The target is the anti-sigma factor antagonist from Streptosporangiaceae.

Target sequence: MTVLAPAPSGGADVLTVATVHLTGEIDVFTSHALRRRLMRALPAGAGLLIVDLSAVSFCDASGLAVLVGIQRRARPRGVALTLKAPRPLMTTLLRVTGLDRVLTVVP

Starting nanobody, numbered sequentially along its chain: EVQLVESGGGLVQPGGSLRLSCAASGFTLGDYDMYWVRQAPGKGLEWVSEINGRDGKTKYPQSVRGRFTISRDNAKNTLYLQMNSLRPEDTAVYYCAKDGESYYYGKIEYVILRRGQGTLVTVSS

In silico complex, binder last:
Amino acid sequence: MTVLAPAPSGGADVLTVATVHLTGEIDVFTSHALRRRLMRALPAGAGLLIVDLSAVSFCDASGLAVLVGIQRRARPRGVALTLKAPRPLMTTLLRVTGLDRVLTVVP
Amino acid sequence: EVQLVESGGGLVQPGGSLRLSCAASGFTLGDYDMYWVRQAPGKGLEWVSEINGRDGKTKYPQSVRGRFTISRDNAKNTLYLQMNSLRPEDTAVYYCAKDGESYYYGKIEYVILRRGQGTLVTVSS
Repeated sequence: MTVLAPAPSGGADVLTVATVHLTGEIDVFTSHALRRRLMRALPAGAGLLIVDLSAVSFCDASGLAVLVGIQRRARPRGVALTLKAPRPLMTTLLRVTGLDRVLTVVP
Repeated sequence: EVQLVESGGGLVQPGGSLRLSCAASGFTLGDYDMYWVRQAPGKGLEWVSEINGRDGKTKYPQSVRGRFTISRDNAKNTLYLQMNSLRPEDTAVYYCAKDGESYYYGKIEYVILRRGQGTLVTVSS
């Protein structure tokens, strides 16, 4: 197997939406793998990366740093990072850190 | 051939209103989820509205809720975005987008949306 097929990129008339469903805990032990997984999922051109947080039970500062870093990497490509369905604990974490004003969150 | 043509953009003062249109051809608009997305100068794309093809239910992010309304006229095969109480931060190129088929690469779900050329909305004094 050669390198797995990259995220699709279309011409000027398409947008690629990639959705990654996360589960469990995001912490210092899992965050490096998460970063690589999200980097791989980023559309090559204009589009959206949706990170589904509905099954995420815990997230610490290292996890938040990954999400901010992914947004920073997505912006030059014209890709918007969107966080979907965070549980109440994570919603509170985003609010108290101020990241709810930096990251797009949808129910 | 699927085509989407956005129109209705222009220059408006803060507090003003605009109605964007998206004429669809090559498919029946009411059979698909449809979206409006926008891109401000130097920024990434932002989702601003969705209308579900099956049940017509609409969704909006907090940034536009209460000010923007997506709607459709299936007889004219046309999607609309009514934008009220416009603010300078709403300045962007607005694109209409059609839902597409899903495919998977590993555990990542991809959907390729078709969009039009966009229409520029400028909100400025």

All structures here are computed, and every effect on binding is a judgment drawn from a predicted interface rather than a measurement.

## Step 1: V111Q

V111Q is predicted to leave binding about the same. Either residue makes a backbone hydrogen bond with target V17, which needs no particular side chain. The starting design remains the running best.

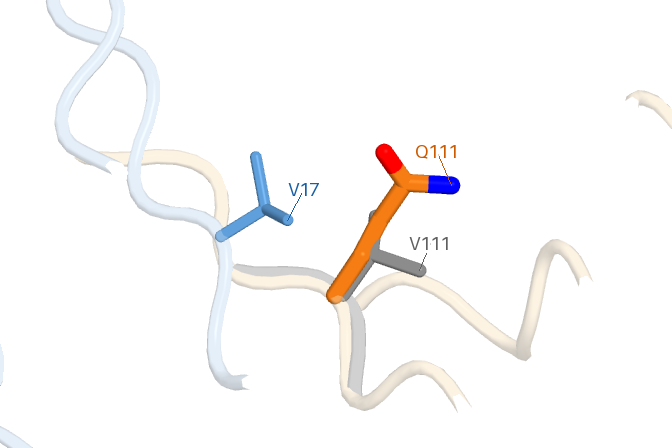
V111Q beside target V17, with the old side chain gray, the new one orange and target residues blue. The close-ups each come from a single predicted structure, whose polar contacts are dashed; the discussion ignores those that don't recur across predictions.

## Step 2: Y105D

Y105D is predicted to be harmless, but is not kept. Tyrosine packs against target L4 and A5 and hydrogen-bonds to the A5 backbone, whereas aspartate finds no lasting partner. Binder Y110 also leaves target P8, so these contacts appear dispensable.

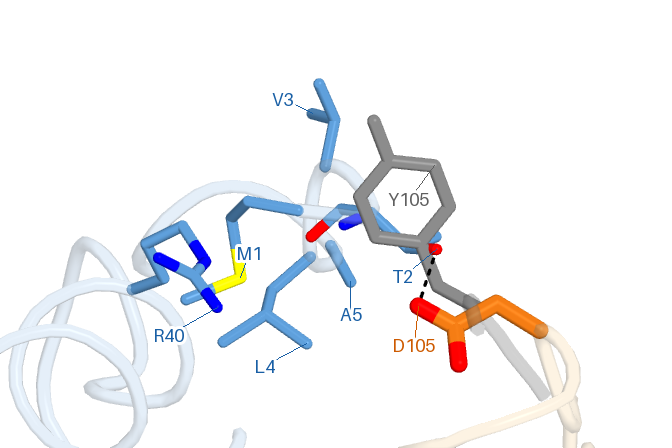
Y105D with target residues M1 to A5 and R40.

## Step 3: L113I

L113I is predicted to diminish binding. Leucine pairs its backbone with target L15 and rests against V17; with isoleucine, the nanobody cannot be placed reliably. Branching next to the backbone may fit poorly against this target strand.

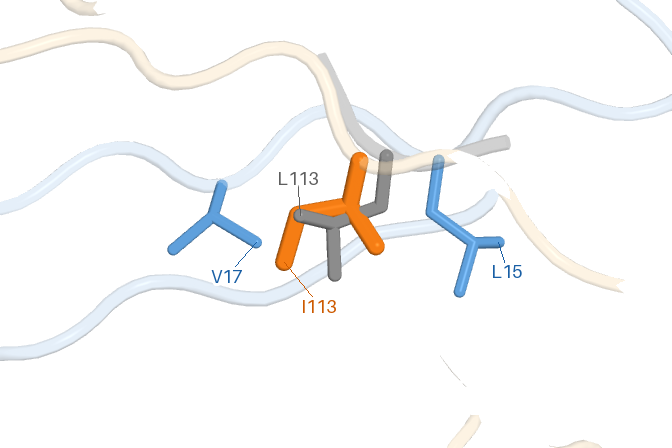
L113I beside target L15 and V17.

## Step 4: I108V+Y110F+L113F

I108V+Y110F+L113F is predicted to be very harmful. In the running best, I108 contacts target V20 and A41, Y110 contacts A7, P8 and A18, and L113 contacts L15 and V17. The variant has no dependable binding mode. Staying hydrophobic is apparently insufficient, though no single mutation can be blamed.

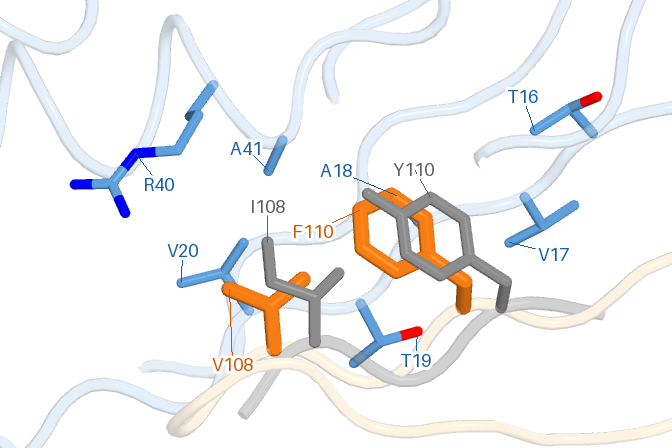
Y110F and I108V with target T16 to V20, R40 and A41.

## Step 5: Y110E+R114L

Predicted binding diminishes sharply with Y110E+R114L, and no convincing complex emerges. Glutamate puts a charge where a ring lay against nonpolar target A7, P8 and A18, a plausible cost. R114 only grazes target D13 and V14, but its replacement may also contribute.

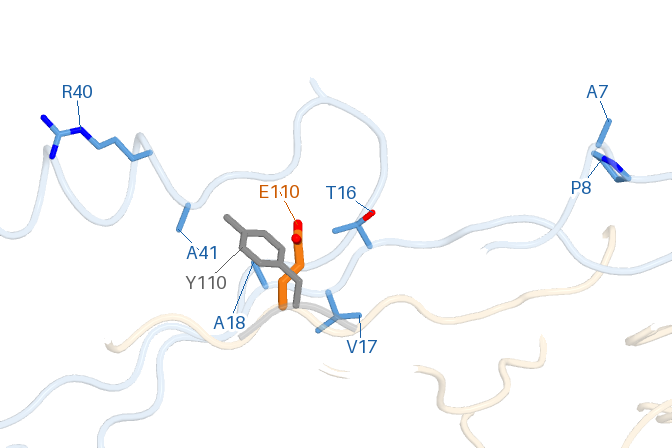
Y110E amid target residues including A7, P8 and A18.

## Step 6: R114V

On its own, R114V is predicted to be harmful. The nanobody's placement becomes uncertain, which arginine's marginal contact with target D13 and V14 does not readily explain.

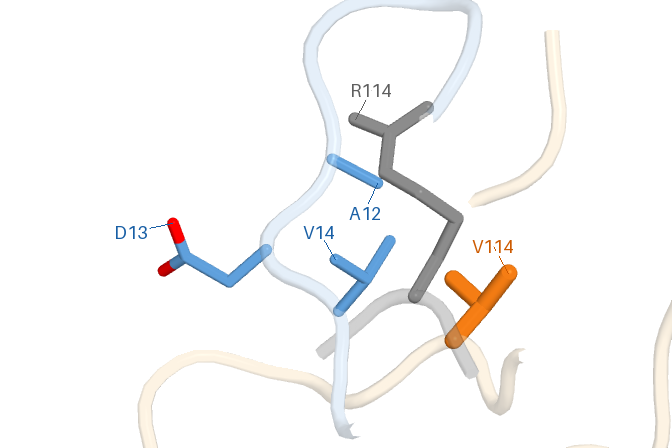
R114V beside target A12, D13 and V14.

## Step 7: V111T+I112E+R114V

V111T+I112E+R114V is predicted to be neutral, and the running best stands. T111 keeps the backbone bond to target V17, while E112 retains only V14 of isoleucine's target partners P8, V14 and T16. Binder E109 gains a hydrogen bond to target H21, and binder Y105 loses target L4. The accompanying mutations seem to offset R114V.

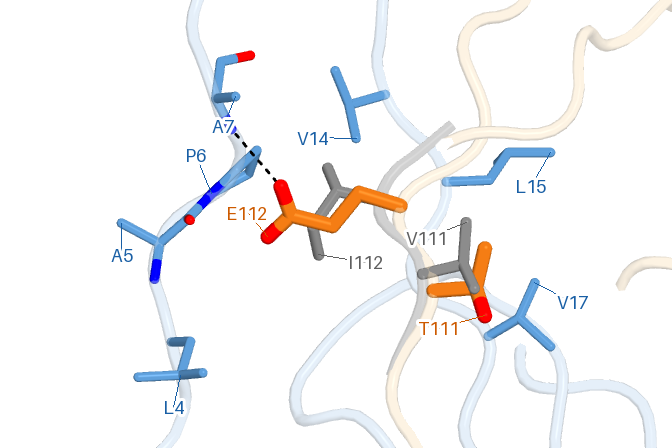
I112E and V111T with target residues including V14, L15 and V17.

## Step 8: Y105T

Predicted binding is essentially unchanged by Y105T, which is not retained. Threonine merely brushes target A5 and P6, again suggesting that tyrosine's contacts are optional. Elsewhere, binder Y103 gains target P6, binder I112 loses target P8, and binder K59 approaches the similarly charged target K84.

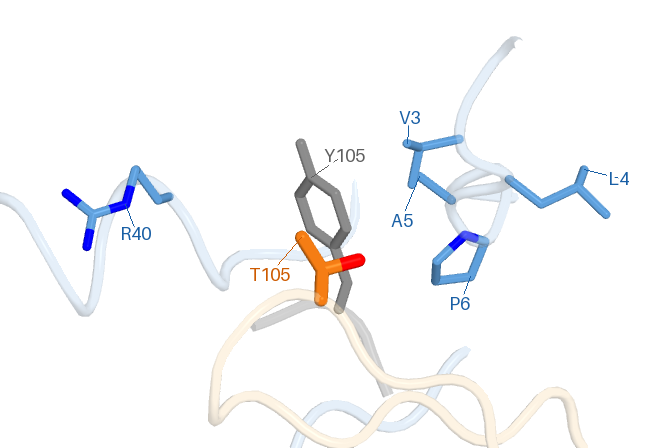
Y105T with target V3 to P6 and R40.

## Step 9: K107E+I108L+L113F

K107E+I108L+L113F is predicted to diminish binding. K107 originally just skims target T19 and R37, whereas I108 packs against V20 and A41, and L113 against V17. Reshaping those hydrophobic side chains may be the cost, but the variant's structure is too uncertain to tell.

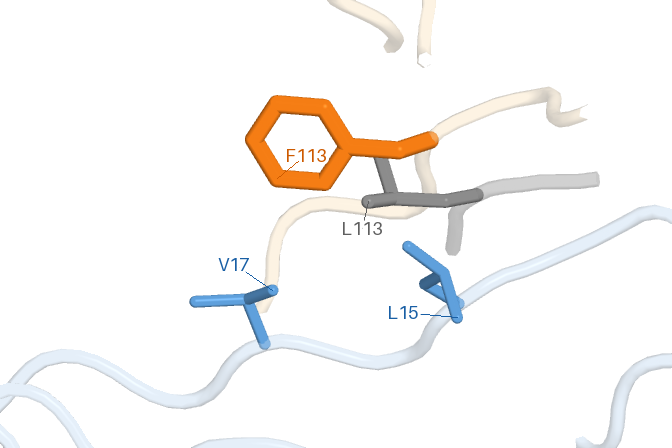
L113F beside target L15 and V17.

## Step 10: I112L

I112L is predicted to be harmless. Leucine covers the same target residues, P8, V14 and T16, and binder Y105 adds contact with target P6. Position 112 seems tolerant of shape, but the starting design stays the running best.

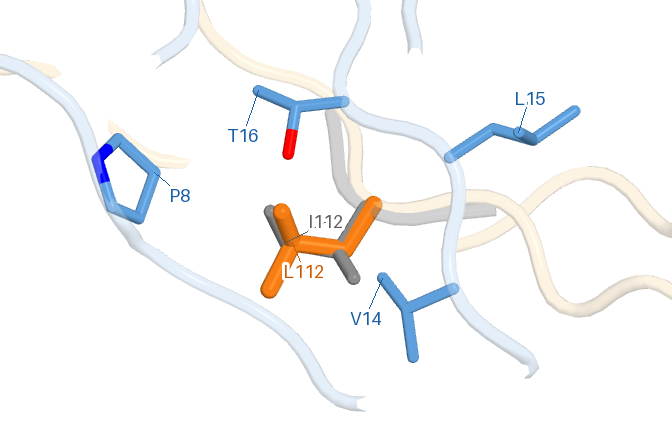
I112L with target P8, V14, L15 and T16.

## Step 11: V111T

V111T alone is predicted to boost binding and is carried forward. The backbone bond to target V17 persists, binder E109 gains a hydrogen bond to target H21, and binder Y105 and Y110 reach target P6. Threonine adds polarity while keeping valine's strand-favoring branching, which glutamine lacks, and may thereby settle the neighboring residues.

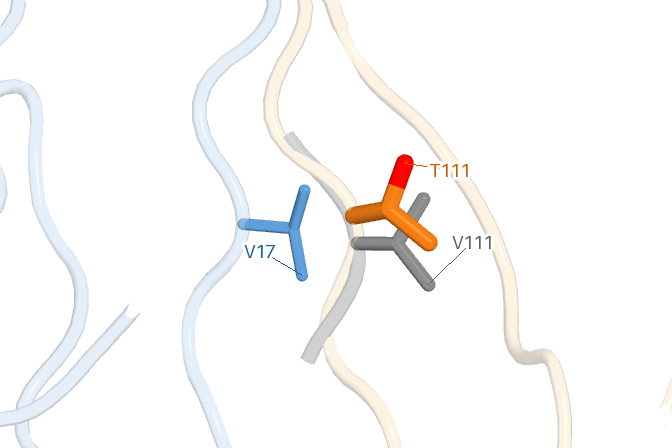
V111T beside target V17.

## Step 12: K59M+I108E

K59M+I108E is predicted to be helpful, giving a new running best. Isoleucine lay against target A18, V20 and A41; glutamate keeps V20 and forms a salt bridge with R37 on the target helix. Binder E109 loses its bond to target H21, and binder R115 its contact with target V14. Residue 59 hardly reaches target P107 in either form, so the charge pair is the likelier explanation, although neither mutation is tested alone.

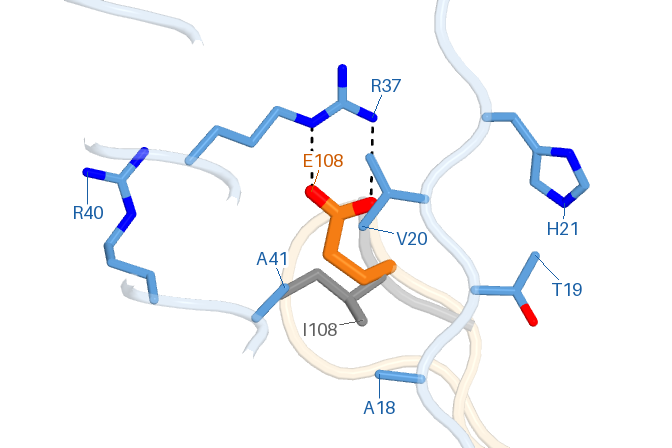
I108E with target A18 to H21, R37, R40 and A41.

## Step 13: L29V+K107D+E108I

L29V+K107D+E108I is predicted to boost binding, and all three mutations enter the running best. Where K107 had no stable contact, D107 takes over the salt bridge to target R37, packs against it and adds a backbone hydrogen bond. The restored I108 meets target R40 and A41, while binder E109 regains target H21 and binder I112 gains target P8. Residue 29 has no persistent target contact. The arrangement plausibly lets adjacent side chains supply both charge pairing and hydrophobic packing.

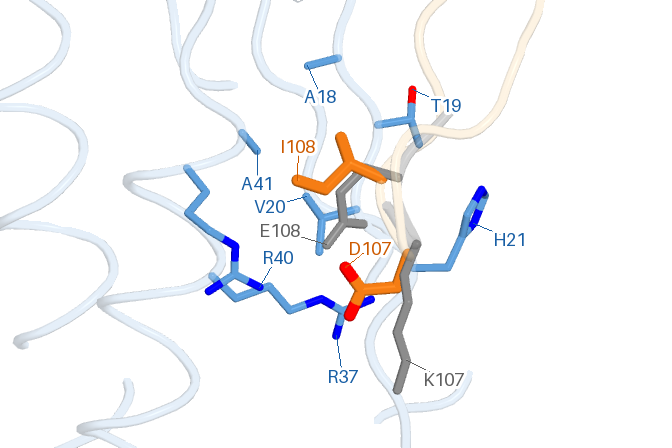
E108I and K107D with target A18 to H21, R37, R40 and A41.

## Step 14: E109P+T111E+R114V

E109P+T111E+R114V is predicted to diminish binding greatly. Backbone bonds to target T19 and V17 survive, but proline cannot hydrogen-bond to target H21, and valine forfeits the salt bridge that R114 now makes with target D13. Binder D107 also loosens its hold on target R37, and binder P61 leaves target V106. These losses may add up.

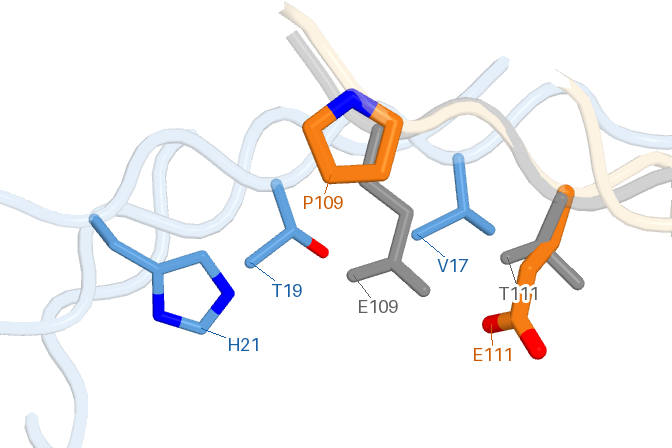
E109P and T111E beside target V17, T19 and H21.

## Step 15: Y105F+D107S

The pair Y105F+D107S is predicted to be harmful. Phenylalanine packs against target T2 and L4, where tyrosine now only grazes A5. Serine hydrogen-bonds to target R37 but cannot form the salt bridge, and binder I108 loses target R40. Given the earlier tolerance at position 105, the missing charge is the more probable cause.

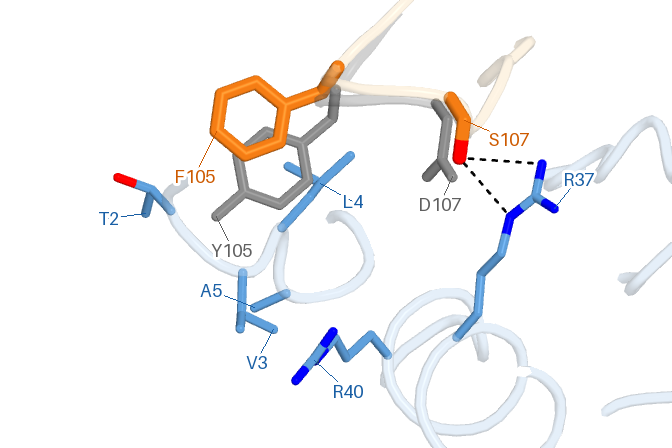
D107S and Y105F with target T2 to A5, R37 and R40.

## Step 16: I108L

I108L is predicted to be severely harmful. Leucine keeps target A41 but loses R40, and binder D107 loses its backbone bond to target R37, although binder E109 gains packing against target T19. Isoleucine's shape may help seat this part of CDR3 against the helix.

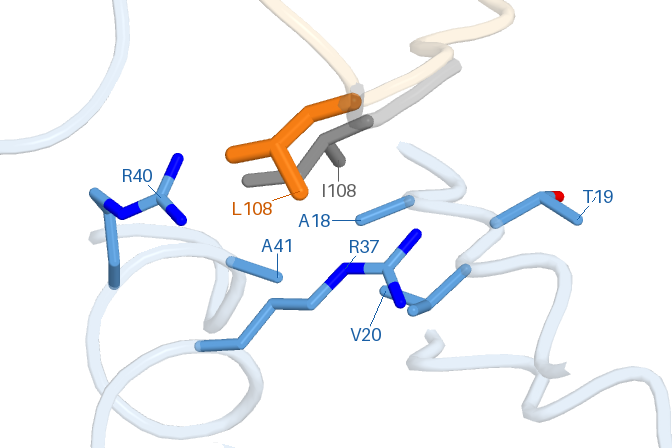
I108L with target A18 to V20, R37, R40 and A41.

## Step 17: E109L+L113Y+R114L

With E109L+L113Y+R114L, predicted binding diminishes steeply. Backbone pairing holds, and L109 and Y113 add packing against target T19 and L15, respectively. However, the hydrogen bond to target H21 and the salt bridge to target D13 disappear, binder D107 holds target R37 less closely, and binder P61 loses target V106. Extra hydrophobic contact seemingly cannot compensate.

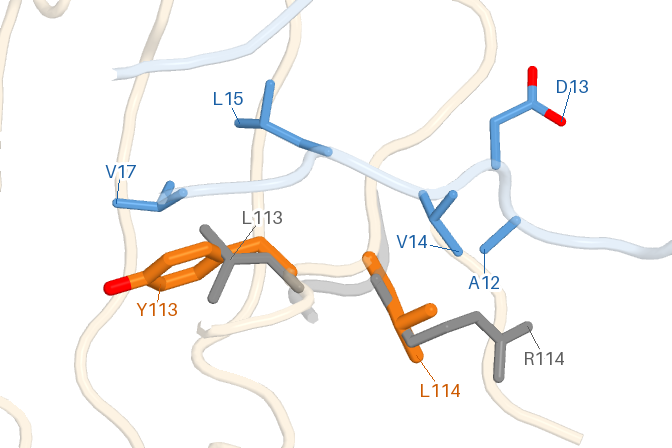
L113Y and R114L with target A12 to L15 and V17.

## The final design

The overall best is the design from step 13, which differs from the start by L29V+K59M+K107D+V111T. It is predicted to bind far better than the start, with moderate confidence in the modelled interface.

Final sequence: EVQLVESGGGLVQPGGSLRLSCAASGFTVGDYDMYWVRQAPGKGLEWVSEINGRDGKTMYPQSVRGRFTISRDNAKNTLYLQMNSLRPEDTAVYYCAKDGESYYYGDIEYTILRRGQGTLVTVSS

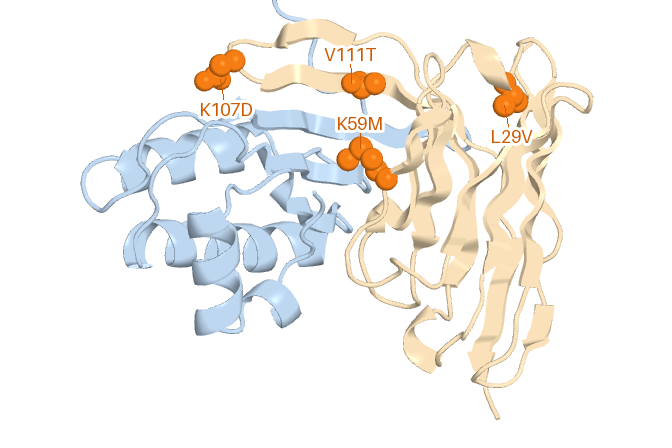
The final complex, with the target pale blue, the binder pale orange and side chains that differ from the start as orange spheres.

The predictions favor a binder that pairs its backbone with the target strand, joining binder positions 109, 111 and 113 to target T19, V17 and L15, with binder R115 continuing to target D13. The binder framework supports this through L45 against target L15, A46 and G47, and W47 and P61 against target V106.

Facing the target helix, the favored side chains are aspartate at 107 for target R37 and isoleucine at 108 for target R40 and A41. Along the strand, they are glutamate at 109 for target H21, tyrosine at 110 over target A7 and A18, threonine at 111, leucine at 113 against target V17, and arginine at 114 for target D13. Binder positions 105 and 112 appear more permissive. The predictions argue against giving up the charged side chains at 107, 109 and 114, although most of that evidence comes from combined mutations, and against exchanging leucine and isoleucine at 108 or 113.